Engineer: The target is a cupin domain-containing protein from Betaproteobacteria: MKRWFLALALAMLGFALYAQQPGFTRKMVQDQDVSGSNRHAVQVVAEFVPGGAAGKHTHPGEELGYVLEGTLQLEIAGQPPRTLNAGEAFFVPAGAVHDGRNTGSGPAKVLATYVVEKGKPVASPAN

The starting binder is a nanobody: QVQLQESGGGLVQAGGSLRLSCAASGGTIRQYVMGWFRQAPGKEREFVAASEEAWGKIYYADSVRGRFTISRDNAKNTVYLEMNSLKPEDTAVYYCAANRVSNPDVRLPRNFDFWGQGTQVTVSS

The two are predicted to dock like this:
């Protein structure tokens, strides 16, 4: 009984450390100034494990997305939820609260381009 | 590939202040998560601070929160660590680090691909 509880405690600790991962990462591809403006284009590949989500957030500009792999559920405030598969694109208006979640059983990858004001965080948490 | 060079270390009395600099070349810091780590003799490299400028996130180890400030100057392609109210336990080699992947656990050294050579900070009582 005591040895079994110790083994379960170690397994739960390992699980807790794994569960602390966000389930979501962004790999920077490029960051380029947009001529004639105070904006820059920031491009990333966003990767989601199954069930992973970016969390509700906003950008100080527009987001152009393209699903490279898997399935993404996109929620933009004031719009019906959309389910997007590989090969489908989406657009998030400047300042719109939105969230993306991998509702599929495999990994999801999204090529996202943010056209946003320089000097501000590309993303800000939102409710 | 980005290359990192720390400077600004030295000997300082307890209660004093230092500012460390990390100059980057071969890449722009705007595209990286930038971090500071430290290593005391006989100990593992430990997290100090990190900045995800593009995503507006700044992180501090509990032991330095309120005393240390991470900042950037993108025009000089340089990251800073302002260290105030220094204690003997802050004595270590301080390393600057960079990683292109955002939203990983920035407290883990294994998540950083590029490292400087380090600069010694010694805090005397």
């Amino acid at each position: 009984m005591k040895r079994w509880f110790l083994a379960l405690a170690l397994a739960m600790l390992g699980f807790a450390l794994y569960a602390q991962q966000p389930g979501f990462t962004r790999k920077m591809v490029q960051d380029q100034d947009v001529s004639g403006s105070n904006r820059h284009a920031v491009q990333v590949v966003a990767e989601f494990v199954p069930g992973g989500a970016a969390g509700k957030h906003t950008h100080p500009g527009e987001e152009l997305g393209y699903v490279l792999e898997g399935t993404l559920q996109l929620e933009i405030a004031g719009q019906p939820p959309r389910t997007l598969n590989a090969g489908e694109a989406f657009f998030v208006p400047a300042g719109a609260v939105h969230d993306g979640r991998n509702t599929g059983s495999g990994p999801a990858k999204v090529l996202a381009t943010y056209v946003v004001e320089k000097g501000k965080p590309v993303a800000s948490p939102a409710n | 590939q980005v290359q990192l060079q720390e400077s600004g270390g030295g000997l300082v009395q307890a209660g004093g202040s230092l500012r460390l600099s990390c100059a980057a070349s071969g890449g722009t810091i705007r595209q990286y998560v930038m971090g500071w780590f430290r290593q005391a003799p006989g100990k593992e490299r430990e997290f100090v601070a990190a900045s995800e400028e593009a995503w507006g996130k700044i992180y501090y180890a509990d032991s330095v929160r309120g005393r240390f400030t991470i900042s950037r100057d993108n025009a000089k392609n340089t990251v800073y660590l302002e260290m105030n109210s220094l204690k003997p336990e802050d004595t270590a080699v301080y390393y600057c680090a960079a990683n292109r992947v955002s939203n990983p656990d920035v407290r883990l050294p294994r998540n950083f691909d590029f490292w400087g050579q380090g600069t010694q900070v010694t805090v005397s009582s």

How does it sit on the target?

Analyst: It has no reliably predicted position. All structures and binding outcomes here come from computation, not from an assay. Residues are numbered sequentially along each chain, with no antibody scheme.

Engineer: Does Val101Asp, in CDR3, disrupt association with the target?

Analyst: Yes, association is predicted to suffer. A small hydrophobic side chain becomes a charged one, but neither version docks convincingly, so contacts cannot explain the loss.

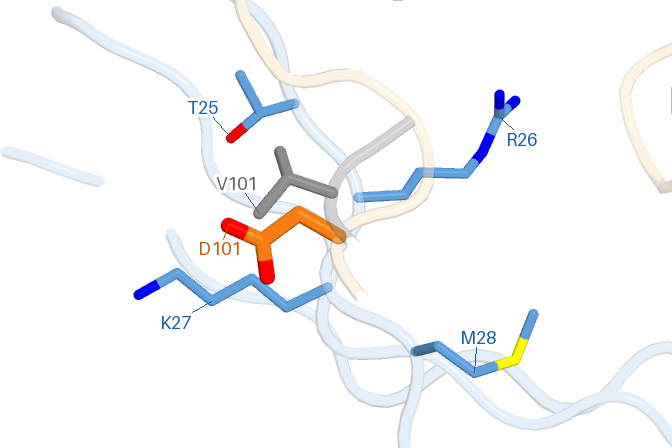
Val101Asp near target residues Thr25 to Met28, with the old side chain gray, the new one orange and the target's residues blue. The close-ups each come from a single predicted structure, whose polar contacts are dashed; only those that persist from model to model count as bonds in the text.

Engineer: Does the neighboring Ser102Asn variant bind less well than the parent sequence?

Analyst: Yes, less well in the prediction. The hydroxyl gives way to a larger amide, and the binder's placement stays uncertain.

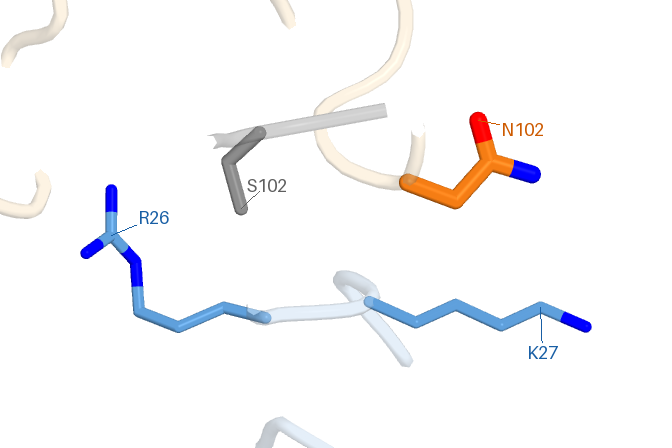
Ser102Asn near target Arg26 and Lys27, with the old binder laid onto the new pose.

Engineer: Is a design with Arg30Gly in CDR1 and Glu53Gln in CDR2 a stronger binder?

Analyst: No, it is predicted to be weaker. Each mutation removes a charge, but without a dependable pose I cannot tie the result to either.

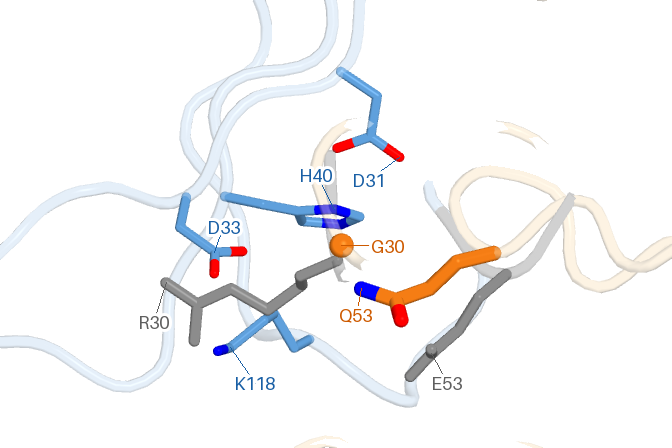
Arg30Gly and Glu53Gln near target Asp31, Asp33, His40 and Lys118, with the old binder laid onto the new pose.

Engineer: Is Glu53Arg with Ser102Thr worth synthesizing for tighter binding?

Analyst: No, it is expected to bind worse. One mutation reverses a charge and the other adds a methyl group. There is still no settled interface to explain why.

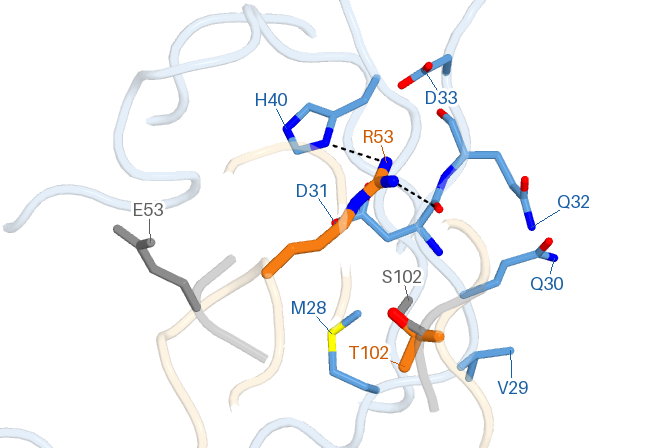
Glu53Arg and Ser102Thr near target Met28 to Asp33 and His40, with the old binder laid onto the new pose.

Engineer: Do Gln31Glu in CDR1 and Trp55Tyr in CDR2 disrupt association?

Analyst: Yes, the modelled association weakens. The pair adds a negative charge and shrinks an aromatic ring system, with docking again too uncertain to interpret. The starting design remains the parent sequence.

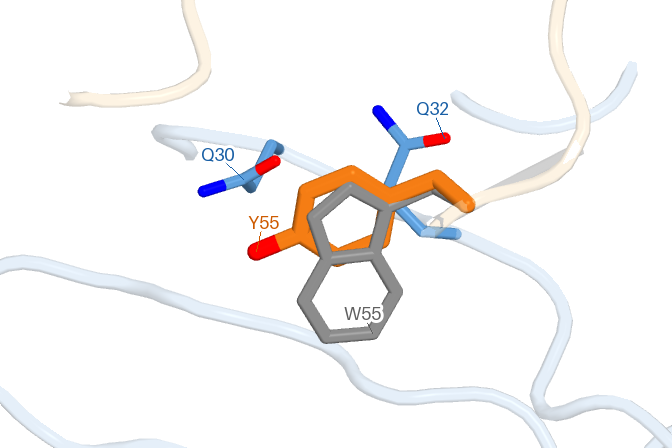
Trp55Tyr near target Gln30 and Gln32, with the old binder laid onto the new pose.

Engineer: Does Ser102Thr with Pro104Leu, both in CDR3, bind less well?

Analyst: No, it is predicted to bind far better, and a defined pose appears. Thr102 pairs its backbone with that of the target's Arg26, in a strand, while its hydroxyl bonds to the same backbone. It also rests against target Met28. Leu104 only grazes target Pro22 and Thr25.

Threonine suits an extended backbone, and removing proline may free the loop to lie along the strand. Neither mutation is tested alone, and threonine also appears in the unsuccessful Glu53Arg design, so the credit belongs to the pair. Both enter the parent sequence.

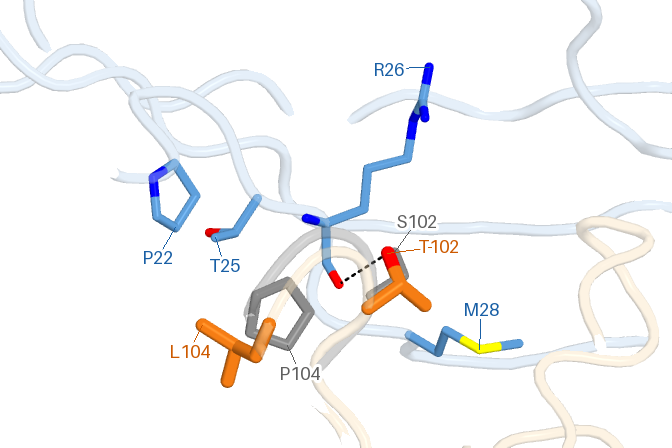
Ser102Thr and Pro104Leu with target Pro22, Thr25, Arg26 and Met28.

Engineer: Is Glu53Trp with Asn103Gly, in CDR3, a stronger binder?

Analyst: Yes, stronger by prediction. Glu53 has no lasting contact, whereas Trp53 lies against the target's Arg26, Met28, Val42's neighborhood at Val44, and Val122. That largely hydrophobic surface plausibly suits an indole better than a carboxylate. Gly103 gives up asparagine's hydrogen bond to the backbone of target Phe24 and only brushes that region.

Nearby, the binder's Trp55 leaves target Arg26 and Val44, its Gln31 moves from target Gln30 to Met28 and Asp31, and its Ala54 gains a backbone bond with target Ala123. This design cannot separate the two mutations, and both carry forward.

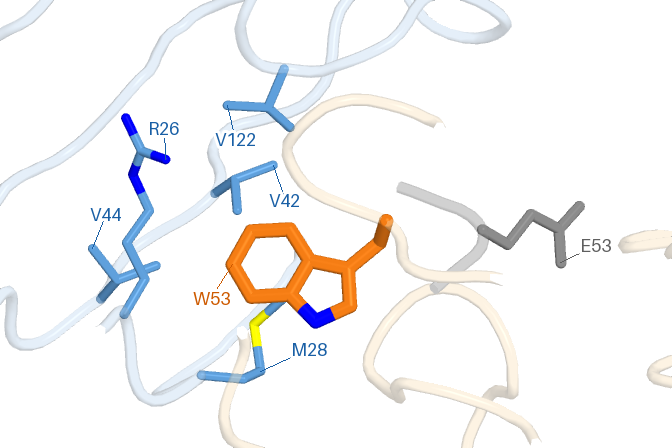
Glu53Trp with target Arg26, Met28, Val42, Val44 and Val122.

Engineer: Is Ala54Ile, in CDR2, worth synthesizing?

Analyst: Yes, likely worth it, as predicted binding improves. Ala54 makes backbone hydrogen bonds with Val122 and Ala123 in a target loop. Ile54 keeps them and adds packing against both residues and target Arg26. The binder's Trp53 loses touch with Arg26 and Val122, so the larger side chain seems to take over that space to good effect. Ile54 joins the parent sequence.

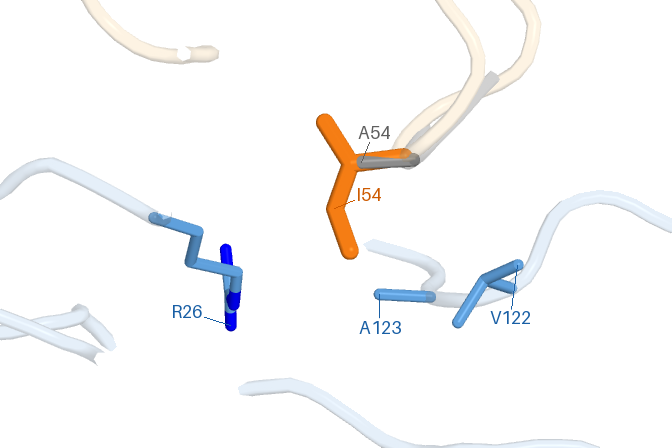
Ala54Ile with target Arg26, Val122 and Ala123.

Engineer: Does Val101Leu disrupt association?

Analyst: Yes, it is computed to weaken. Val101 touches both Thr25 and Lys27 on the target strand, but leucine reaches only Lys27, although the binder's Trp53 regains target Val122. Since aspartate also fares worse here, in the starting design, valine's compact, strand-favoring hydrophobic shape may be what matters.

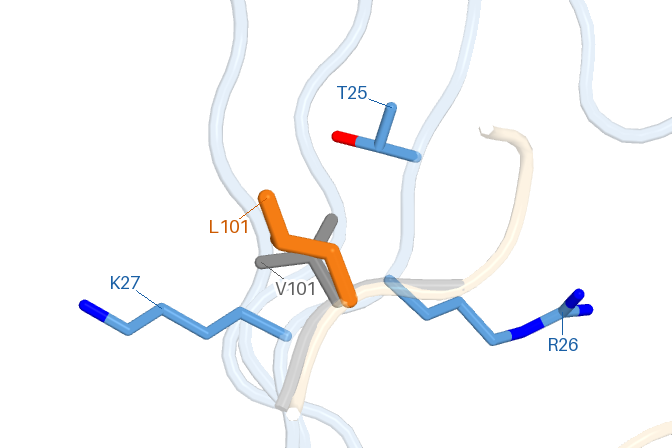
Val101Leu with target Thr25, Arg26 and Lys27.

Engineer: Does Gln31Met with Gly103Leu bind less well?

Analyst: Yes, far less well in the model. Met31 keeps glutamine's contact with target Met28 but loses Asp31. Leu103 settles against target Phe24, where glycine only skims Pro22, Phe24 and Thr25. A polar residue may be better beside the aspartate, or the loop may need glycine's flexibility. Either mutation could be responsible.

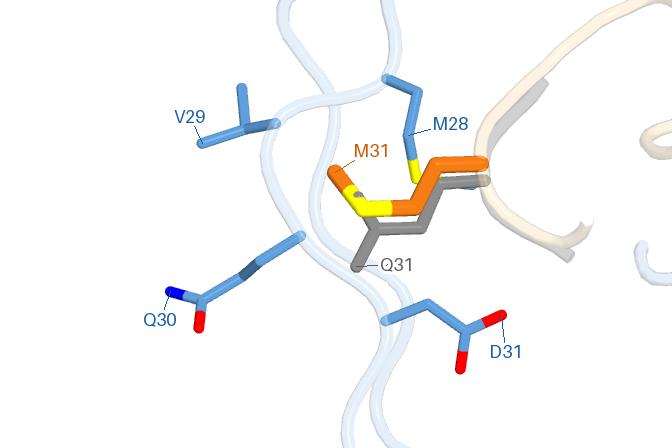
Gln31Met with target Met28, Val29, Gln30 and Asp31.

Engineer: Is the reversion Trp53Glu a stronger binder?

Analyst: No, it is predicted to be much weaker. Tryptophan covers the target's Met28, Val42 and Val44, while glutamate holds on to nothing. The binder's Ile54 picks up target Met28 and loses its packing on Ala123. This single mutation isolates Trp53's value, which probably comes from burying that hydrophobic patch.

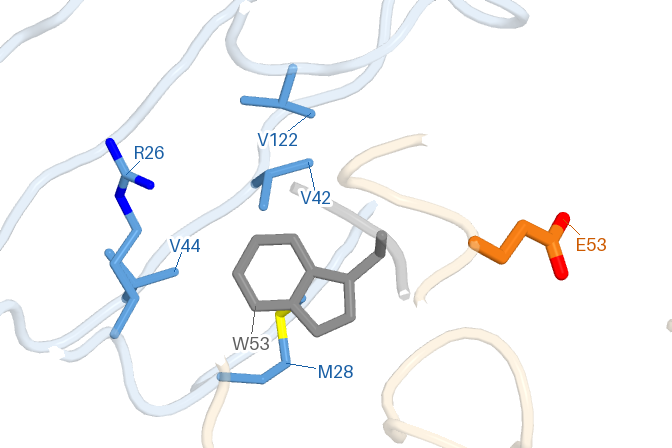
Trp53Glu with target Arg26, Met28, Val42, Val44 and Val122.

Engineer: Is Leu108Tyr with Arg110Glu, later in CDR3, worth synthesizing?

Analyst: Probably not; predicted binding looks unchanged. Neither original residue has a persistent contact. Tyr108 reaches the target's Gln20 and Glu110 stays free, so the added contact seems peripheral. The parent sequence stays.

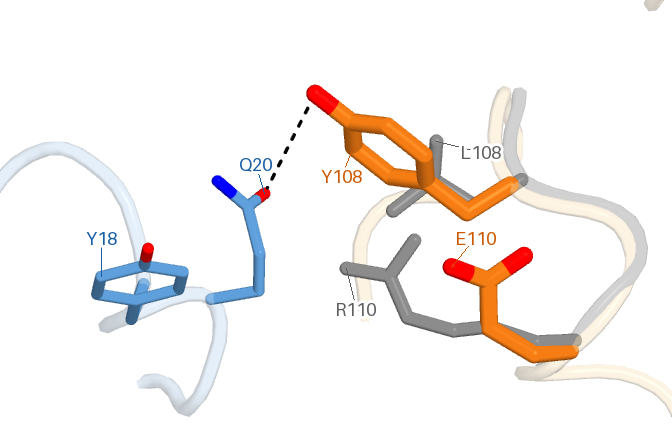
Leu108Tyr and Arg110Glu near target Tyr18 and Gln20.

Engineer: Do Arg100Phe and Thr102Tyr, both in CDR3, disrupt association?

Analyst: Yes, severely, according to the prediction. The backbone bonds from these positions to target Met28 and Arg26 survive. Tyr102 leans on both residues but loses the side-chain bond that threonine makes to Arg26's backbone.

CDR2 also rearranges: Trp53 loses target Met28 and Val44, Ile54 loses target Arg26, and Trp55 picks up target Arg26, Tyr114 and Val122. The new rings may crowd CDR2 off its patch, though I cannot blame one alone.

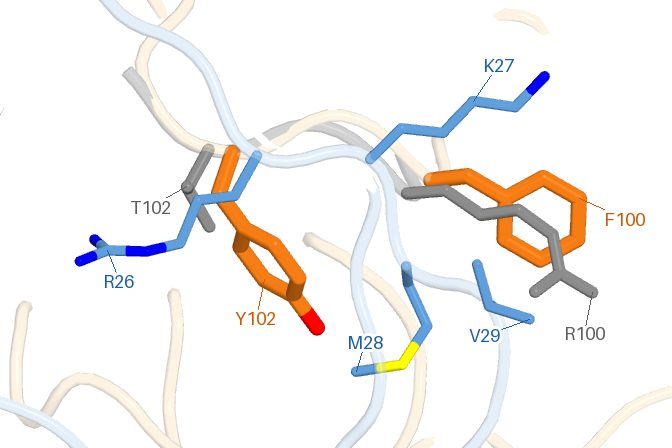
Arg100Phe and Thr102Tyr with target Arg26 to Val29.

Engineer: Does Arg110Trp bind less well?

Analyst: No, it is expected to bind about as well. Neither side chain engages the target steadily, so a large hydrophobic group apparently has nothing to bury here.

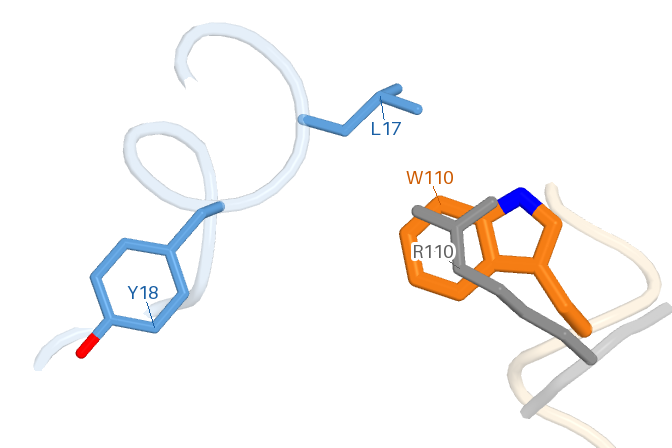
Arg110Trp near target Leu17 and Tyr18.

Engineer: Is Arg100Lys with Leu108Glu a stronger binder?

Analyst: No, the predictions are about equivalent. Lys100 keeps the positive charge and the backbone bond to target Met28, and adds some packing there. Position 108 stays out of contact, and the binder's Trp53 gains target Val122. The main interactions appear preserved, and neither mutation is kept.

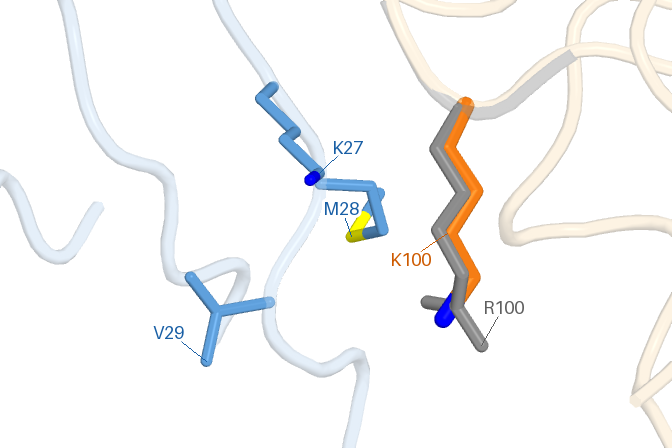
Arg100Lys with target Lys27, Met28 and Val29.

Engineer: Is Trp53Glu with Arg100Lys worth synthesizing?

Analyst: No, it is predicted to bind worse. Lys100 retains its backbone bond, but Glu53 abandons target Met28, Val42 and Val44, and the pose shifts. The binder's Trp55 moves onto target Arg26, Val44 and Tyr114, its Ile54 leaves target Arg26, and its Arg30 loses packing on target Asp31 and a salt bridge to Asp33. Losing tryptophan is the likely cause, since that hurts on its own and Lys100 is tolerated alongside Glu108.

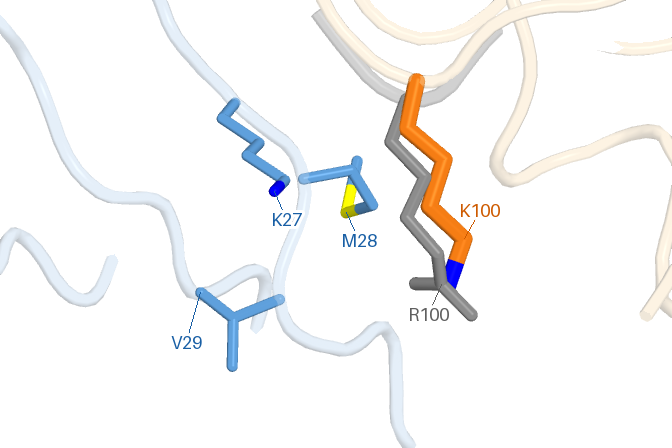
Arg100Lys with target Lys27, Met28 and Val29.

Engineer: Which design is best overall?

Analyst: The one carrying Glu53Trp, Ala54Ile, Ser102Thr, Asn103Gly and Pro104Leu. It has a confidently modelled interface and is predicted to bind far better than the start: QVQLQESGGGLVQAGGSLRLSCAASGGTIRQYVMGWFRQAPGKEREFVAASEWIWGKIYYADSVRGRFTISRDNAKNTVYLEMNSLKPEDTAVYYCAANRVTGLDVRLPRNFDFWGQGTQVTVSS

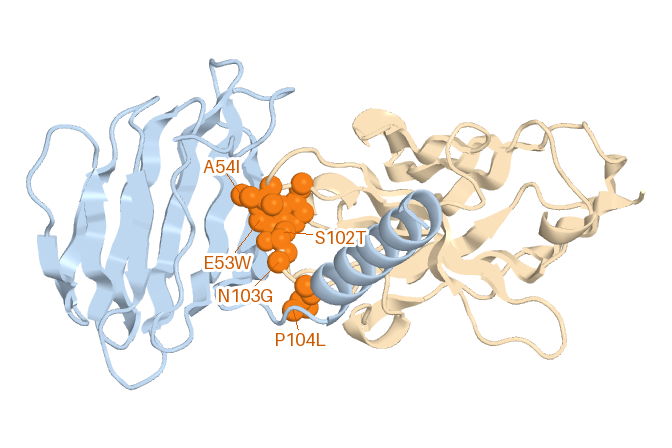
The final complex, with the target pale blue, the binder pale orange and side chains that differ from the start as orange spheres.

Engineer: What does this target want from a binder?

Analyst: The predictions favor a CDR3 that pairs with the target strand, through backbone bonds from position 100 to target Met28 and from 102 to target Arg26. They favor arginine or lysine at 100, compact valine at 101 and threonine at 102, whose hydroxyl adds a bond. Gly103 and Leu104 accompany gains but are not tested singly.

In CDR2, they favor a large aromatic at 53 over the target's Met28, Val42 and Val44, and isoleucine at 54 against target Arg26, Val122 and Ala123. Trp55 extends the interface to target His57 and Ala123 through Pro125. In CDR1, Arg30 forms salt bridges with target Asp31 and Asp33, while polar Gln31 sits against target Met28 and Asp31.

They argue against glutamate at 53, leucine or aspartate at 101, paired aromatics at 100 and 102, and Met31 combined with Leu103. The mutations tried at 108 and 110 offer no predicted gain.